# Mutating a minibinder against arsenate reductase

The target is arsenate reductase from a Candidatus Woesearchaeota archaeon.

Target sequence: MAKKILFVCLGNLVRSQMAEAYYNHLTRSKKASSAGILGYVSEKNNKPSKKAIKVMKEEGIDISKSDVTALDLDIIDESDEIYVLCSKQECPYYLRNSEKETNYWDIDDPIGKSIEEYRKARDQIKKLVLEIV

Starting binder sequence: DEFLEELFAAFGFNKVDQRNFRRYLRFLRRLLGREFSPEELLRIIRRFHKFVRRVKPAEEEDQ

A model of the two together, with the target as the first chain:
């Protein structure tokens, strides 16, 4: 039975997109998916941050076709394990009320910051994903 | 409902912001199995508004 992994961050614009892409890339699978807790979907753009796309392309991984997905109960219910990528100040501890095994990774949100902050988040996430593949 | 409309006006939410916030609020209600007090709604919308403020400038920068 194949485990389904769910990566969650606030917006699904950067951190959870990176984690999903690394997991699936490294495992050569589609076992990971991702979603955003706040789930902001604009009418004009439902794709990852352009800076996130750029820094992942530096690693040979294309996330430009991925969609931003708002977290809902069906997505949680369909997953076996959940990884929440949040800083300590933003962590949505109410996800502990789900019945799923939930793990928290302390990753700062690079949105609104320099491209170097995106690379820092990318590198942290790669390291953490390597530990669970 | 009327209180929520007052909050939308106070925070300057456009239609897209309001739609996304209502979805988020519905998700929270279902996950936690309860309604929220006015004080709780204010805290929830304030956090959401902080997120929107970060996202909107970043989207413009990415264009």
């Amino acid at each position: 039975m194949a485990k389904k992994i769910l990566f969650v961050c606030l917006g699904n614009l950067v951190r959870s997109q990176m984690a999903e892409a690394y997991y699936n890339h490294l495992t050569r699978s589609k076992k990971a998916s991702s979603a955003g807790i706040l789930g902001y979907v604009s009418e004009k753009n439902n794709k990852p941050s352009k800076k996130a796309i750029k820094v992942m392309k530096e690693e040979g991984i294309d996330i430009s076709k991925s969609d931003v997905t708002a977290l809902d109960l069906d997505i949680i219910d369909e997953s076996d394990e959940i990884y929440v990528l949040c800083s300590k100040q933003e962590c949505p501890y109410y996800l502990r009320n789900s019945e799923k095994e939930t793990n928290y990774w302390d990753i700062d949100d690079p949105i609104g910051k320099s491209i170097e902050e995106y690379r820092k988040a990318r590198d942290q996430i790669k390291k953490l994903v390597l530990e669970i593949v | 409902d009327e209180f929520l409309e007052e909050l939308f006006a106070a925070f300057g939410f456009n239609k897209v912001d309001q739609r996304n916030f209502r979805r988020y609020l519905r998700f929270l209600r279902r996950l936690l199995g309860r309604e929220f007090s006015p004080e709780e709604l204010l805290r929830i919308i304030r956090r959401f508004h902080k997120f929107v403020r970060r996202v909107k400038p970043a989207e413009e920068e990415d264009q």

All structures and binding effects here are computed predictions, and none was measured.

## The binder's second and third helices

Are p.Tyr24Leu, p.Arg54His and p.Lys56Tyr likely to make the starting binder stickier? No, likely far less sticky. Binder Tyr24 originally rests against target Ile37 and Leu38, Arg54 hydrogen-bonds to the backbone of target Asp109 and Ile111, and Lys56 only grazes target Tyr40. The variant cannot be placed reliably, so lost reach at 24 or 54 is only a possible explanation.

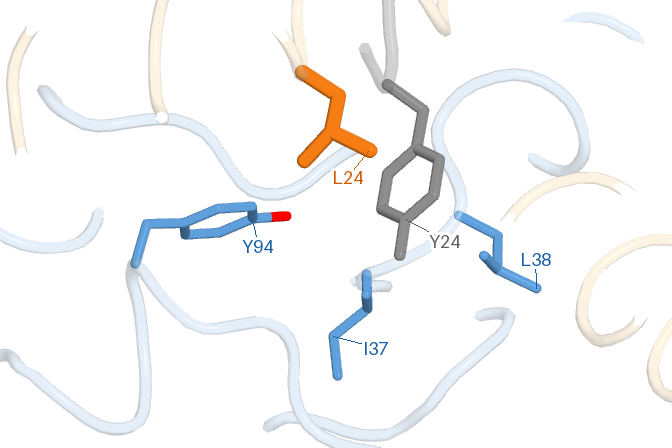
Binder p.Tyr24Leu near target Ile37, Leu38 and Tyr94, with the old side chain gray, the new one orange and target residues blue. Throughout, dashed lines are the polar contacts of just the one model drawn; the text goes by what most predictions agree on, which may be fewer bonds.

Do p.Phe27Ile, p.Phe51Tyr and p.Arg54Ile weaken the interaction? Yes, the predicted interaction is far weaker, and the starting binder remains the working design. Its Phe27 covers target Leu71, Asp72, Leu73 and Ile76, while its Phe51 meets target Leu10, Gly11, Leu38 and Tyr40. No dependable complex emerges, but a smaller side chain or an added hydroxyl might suit these largely nonpolar patches poorly. Isoleucine also lacks the hydrogen-bonding group of binder Arg54.

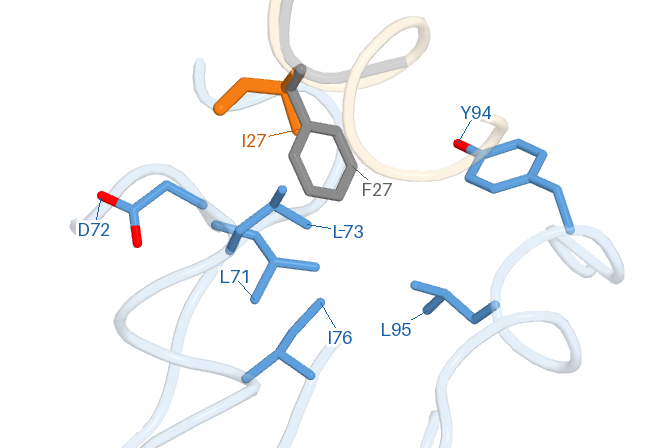
Binder p.Phe27Ile, overlaid on the earlier pose, near target Leu71, Asp72, Leu73 and Ile76.

Is binding enhanced by p.Asn20Leu, p.Leu31Trp and p.Asp62Gln? No, predicted binding is greatly diminished. In the working design, Asn20 bonds to the backbone of target Val41, Leu31 touches target Leu73 and Tyr94, and Asp62 bonds to target Ser49 and Lys50. The mutations remove an amide, add bulk and neutralize a charge, respectively, but the pose is too uncertain to show which matters.

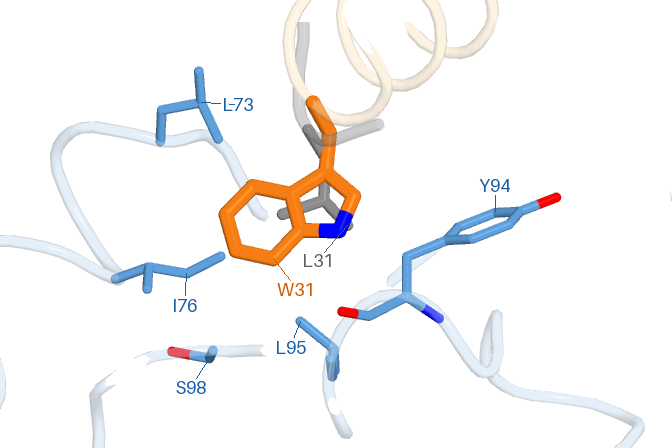
Binder p.Leu31Trp near target Leu73, Ile76, Tyr94 and Leu95.

Are p.Asp17Glu, p.Tyr24His and p.Ala58Asn likely to make the binder stickier? Yes, likely stickier, and all three are carried forward. Binder His24 keeps tyrosine's contacts with target Ile37 and Leu38 and adds a hydrogen bond to the Ile37 backbone. Binder Asn58 still touches target Ile111, while binder Glu17 gives up aspartate's bond to target Tyr40. A small ring that can both pack and bond plausibly helps, although this step does not isolate it.

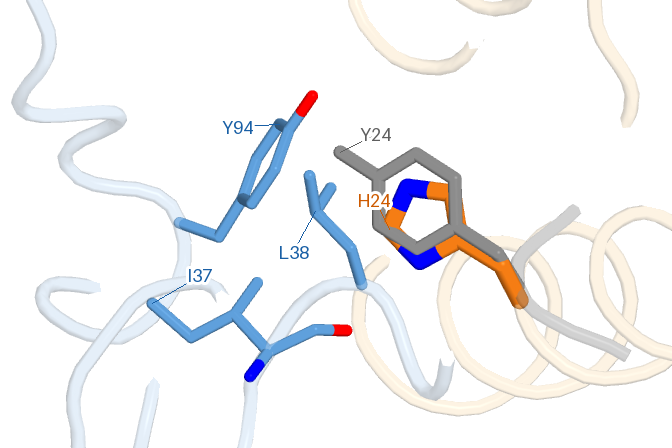
Binder p.Tyr24His beside target Ile37, Leu38 and Tyr94.

## The binder's first helix

Does p.Glu6Ala weaken the interaction? No, the interaction is predicted to tighten, and Ala6 joins the working design. Neither residue has a lasting contact with the target, so contacts do not explain the gain. Alanine's preference for helices, or the removal of a negative charge, might act indirectly.

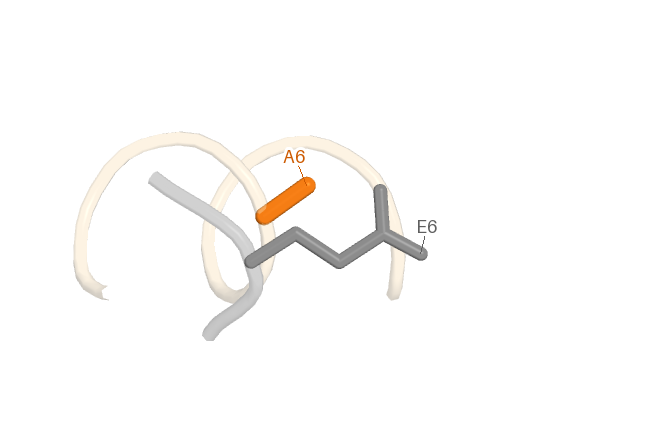
Binder p.Glu6Ala, with no target residue near enough to draw.

## Around target Ile37, Ser49 and Tyr94

Is binding enhanced by p.His24Tyr, p.Arg47Gly and p.Asp62Glu? No, computed binding falls sharply. Binder Tyr24 trades the backbone bond to target Ile37 for a bond to target Tyr94. Glycine loses binder Arg47's contact with target Pro92 and its bond to the target Glu90 backbone, and may loosen the helix. Binder Glu62 adds a bond to the target Lys50 backbone, so the other mutations are likelier causes.

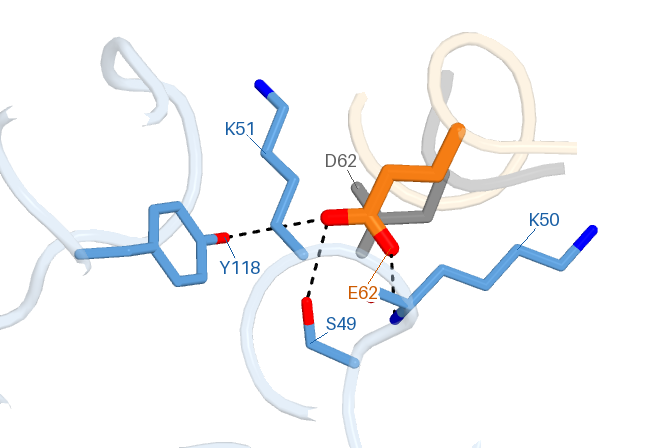
Binder p.Asp62Glu near target Ser49, Lys50 and Lys51.

Are p.Arg30Lys, p.Leu32Phe and p.Asp62Glu likely to make the binder stickier? Yes, likely stickier, and this becomes the working design. Binder Lys30 preserves the contact with target Leu73, and Phe32 settles against target Tyr94, which leucine only brushed. The longer binder Glu62 retains the bond to target Ser49 and bonds more extensively with target Lys50. Glu62 also appears in the previous step, which shows why a combination's outcome cannot be assigned to each member.

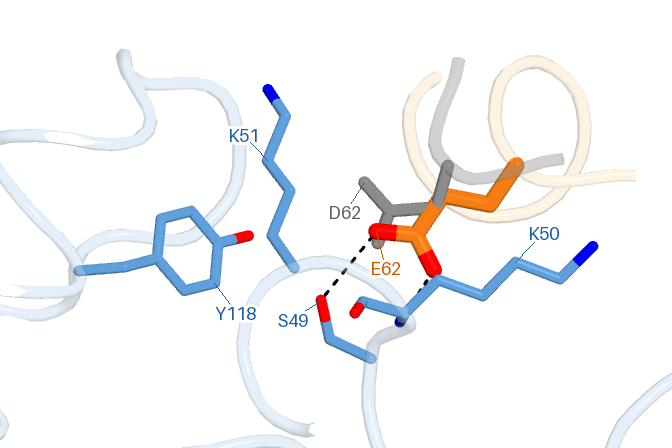
Binder p.Asp62Glu with target Ser49, Lys50, Lys51 and Tyr118.

## The target loop around Tyr40

Do p.Gln18Arg, p.Asn20Ser and p.Val52Ala weaken the interaction? Yes, they are predicted to weaken it. Binder position 18 stays clear of the target. Binder Ser20 keeps the backbone bond to target Val41 but no longer packs against that residue, and binder Ala52 scarcely reaches target Tyr40, which valine contacted. The shorter side chains probably cover this loop less well.

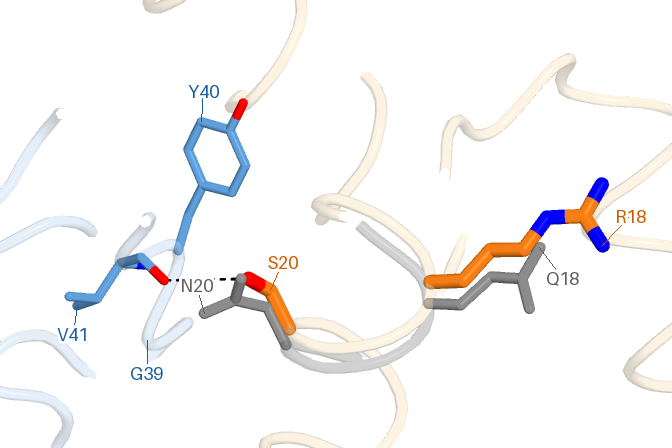
Binder p.Asn20Ser and p.Gln18Arg, shown with target Gly39, Tyr40 and Val41.

Is binding enhanced by p.Glu17Asn, p.Lys56Gln and p.Glu59Asp? No, modelled binding is diminished. All three positions only skim the target near Tyr40, before and after, so their own contacts explain little. Elsewhere, binder Val16 loses target Glu43 and binder Phe48 loses target Tyr40, suggesting a small shift in fit.

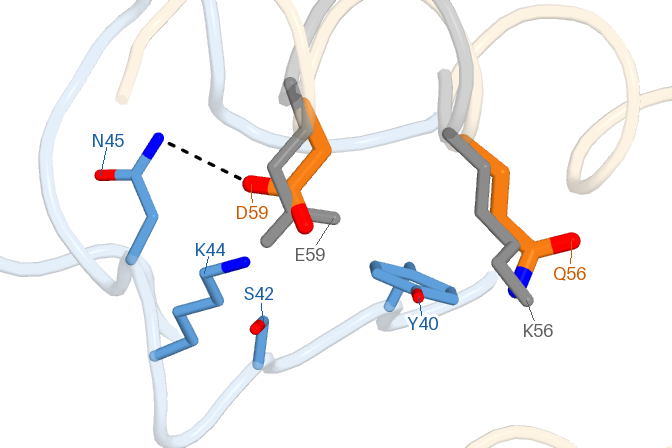
Binder p.Glu59Asp and p.Lys56Gln near target Tyr40, Ser42, Lys44 and Asn45.

Are p.Ile44Leu, p.Phe48Tyr and p.Glu62Asp likely to make the binder stickier? No, likely much less sticky. Binder position 44 stays marginal to target Tyr94, and Tyr48 keeps target Leu38 but loses target Tyr40. Binder Asp62 has no stable hold on target Ser49 or Lys50. Aspartate reached both in earlier designs, so its shorter length is at most a partial explanation.

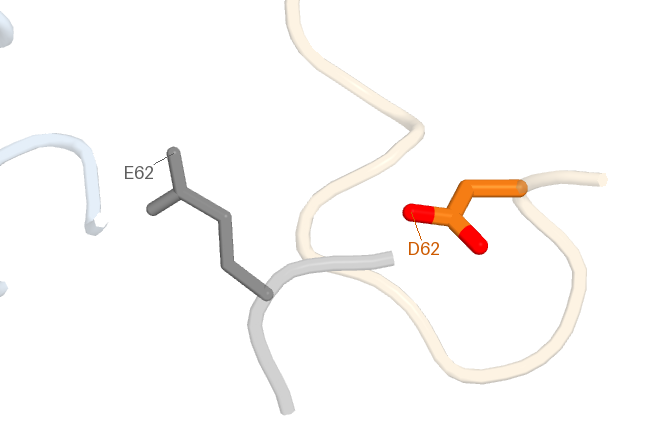
Binder p.Glu62Asp, with the old binder overlaid on the new pose and no target residue close enough to draw.

## The Tyr94 patch and the binder's periphery

Do p.Leu28Asp, p.Lys30Arg and p.Phe32Tyr weaken the interaction? Yes, the predicted weakening is large. Binder Leu28 and Phe32 both lie against target Tyr94 in the working design, and the variant has no trustworthy pose. Placing a carboxylate against that aromatic surface is a plausible cost, perhaps compounded by the new hydroxyl. Binder Arg30 is less suspect, having contacted target Leu73 in earlier designs.

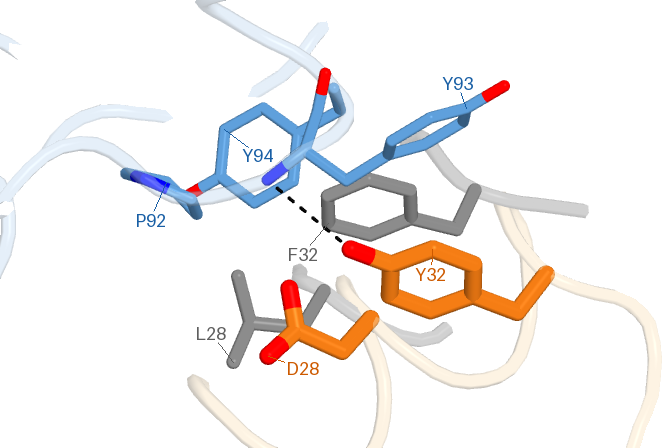
Binder p.Phe32Tyr and p.Leu28Asp near target Pro92, Tyr93 and Tyr94.

Is binding enhanced by p.Ala9Glu, p.Pro57Ala and p.Glu60Ala? Yes, predicted binding is enhanced, and all three enter the working design. None of these positions holds the target before or after. However, binder Asn58 gains bonds to target Tyr118 and the Gly112 backbone, and binder Arg54 gains one to the target Ile111 backbone. Removing proline may regularize the third helix and align these neighbors. The gain comes despite binder Arg19 losing its salt bridge to target Glu43, and binder Phe48 and Phe51 leaving target Tyr40.

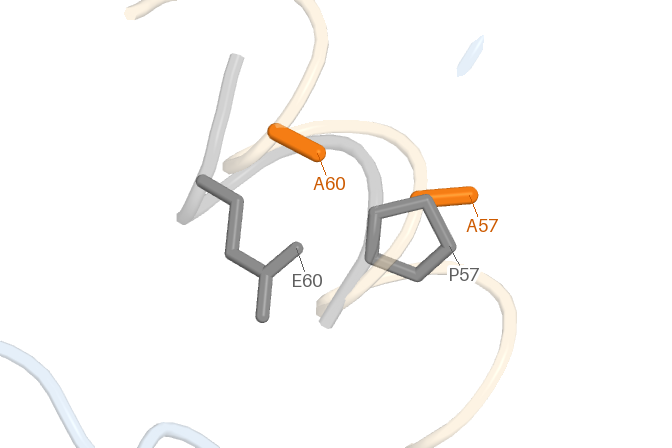
Binder p.Glu60Ala and p.Pro57Ala, with no target residue within drawing range.

## Around target Leu73 and Ile111

Are p.Phe27Gln, p.Phe48Ile and p.Glu59Trp likely to make the binder stickier? No, likely far less sticky. Binder Gln27 retains target Asp72 but loses Leu71 and Ile76, as might be expected when a polar amide replaces a broad ring. Binder Ile48 still meets target Leu38. Binder Trp59 leans on target Ser42 and Asn45, without the bond to Ser42 that Glu59 makes in the working design.

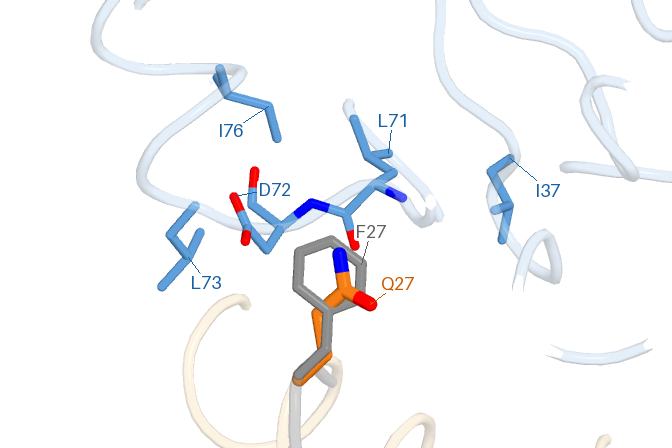
Binder p.Phe27Gln near target Leu71, Asp72, Leu73 and Ile76.

Do p.Val16Ser, p.His24Tyr and p.Leu31Tyr weaken the interaction? Yes, the computed interaction weakens greatly. Binder Ser16 still touches target Glu43. Binder Tyr31 keeps target Leu73, Tyr94 and Leu95 and even bonds to the Tyr94 backbone. The clearest loss is again the bond from binder position 24 to target Ile37, though that alone may not explain so large a drop.

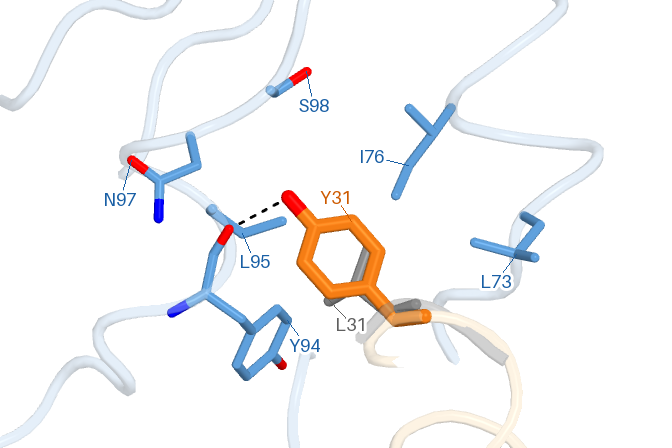
Binder p.Leu31Tyr among target Leu73, Ile76, Tyr94 and Leu95.

Is binding enhanced by p.His24Phe, p.Phe27Val and p.Asn58Phe? No, it is predicted to be greatly diminished. Binder Phe24 touches target Ile37, Leu38 and Tyr94 but cannot form histidine's hydrogen bond, and binder Val27 falls short of target Ile76. Binder Phe58 contacts target Leu13, Ser49 and Ile111 while forfeiting the bonds to target Gly112 and Tyr118. Extra nonpolar contact apparently does not repay these losses.

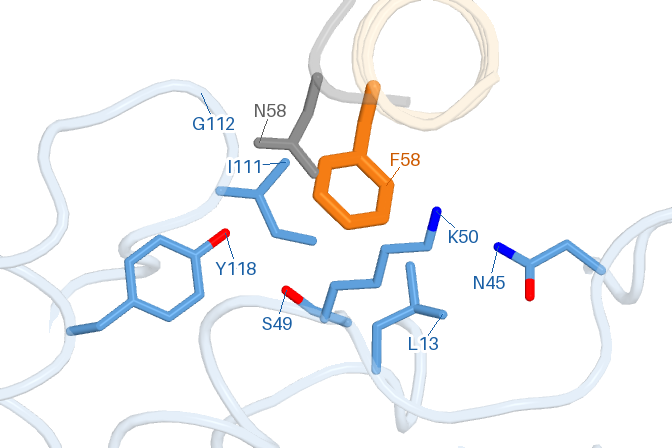
Binder p.Asn58Phe near target Leu13, Ser49, Ile111, Gly112 and Tyr118.

Are p.Asn20Ala, p.Asn58Ala and p.Glu62Asp likely to make the binder stickier? No, likely much less sticky. Binder Ala20 loses asparagine's bond, by now to the target Tyr40 backbone, and binder Ala58 loses those to target Gly112 and Tyr118. Binder Asp62 touches target Lys50 but no longer bonds to Ser49, Lys50 or Lys51. These scattered polar losses probably add up.

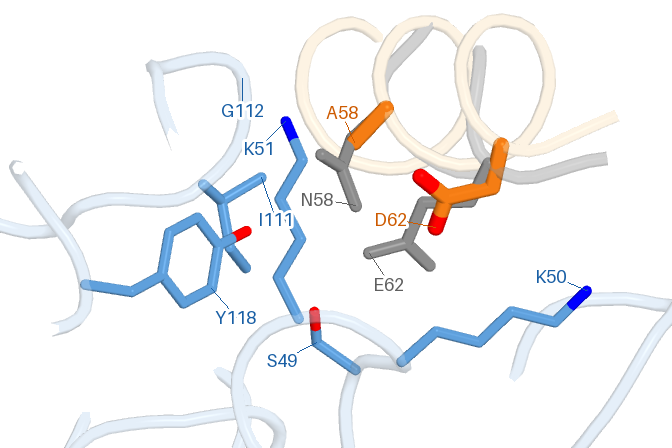
Binder p.Glu62Asp and p.Asn58Ala near target Ser49, Lys50, Lys51, Gly112 and Tyr118.

## What the target asks of a binder

The best design carries p.Glu6Ala, p.Ala9Glu, p.Asp17Glu, p.Tyr24His, p.Arg30Lys, p.Leu32Phe, p.Pro57Ala, p.Ala58Asn, p.Glu60Ala and p.Asp62Glu. It is predicted to bind far better than the starting binder, with a confidently modelled interface.

Final binder sequence: DEFLEALFEAFGFNKVEQRNFRRHLRFLRKLFGREFSPEELLRIIRRFHKFVRRVKANEAEEQ

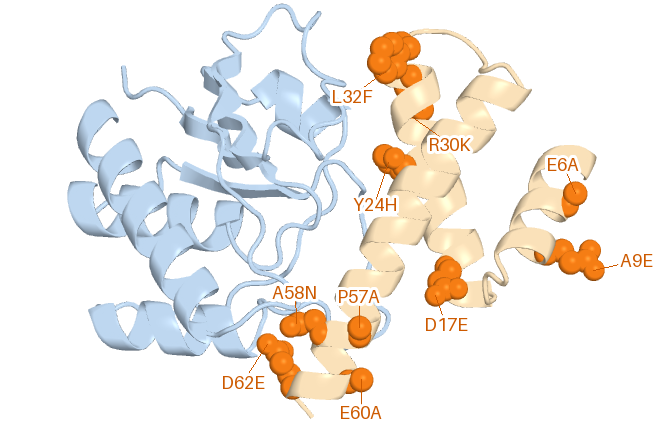
The final complex, with the target pale blue, the binder pale orange and side chains that differ from the start as orange spheres.

The predictions favor a nonpolar center: binder Phe27 against target Leu71 and Ile76, binder Leu28, Leu31 and Phe32 around target Tyr94, and binder Phe48 and Phe51 over target Leu38.

They also favor polar side chains that reach the target's backbone. Binder Asn20 bonds to the target's Tyr40 loop, His24 to Ile37, Arg47 to Glu90, Arg54 to Asp109 and Ile111, Asn58 to Gly112, and Glu62 to Lys50 and Lys51. Away from the contact surface, they favor alanine at binder position 6 and, less certainly, at 57 and 60.

The predictions argue against shrinking binder Phe27, enlarging Leu31, charging position 28, or trading the polar anchors for nonpolar or shorter side chains. Only p.Glu6Ala is tested alone, so the other preferences are inferred from combinations.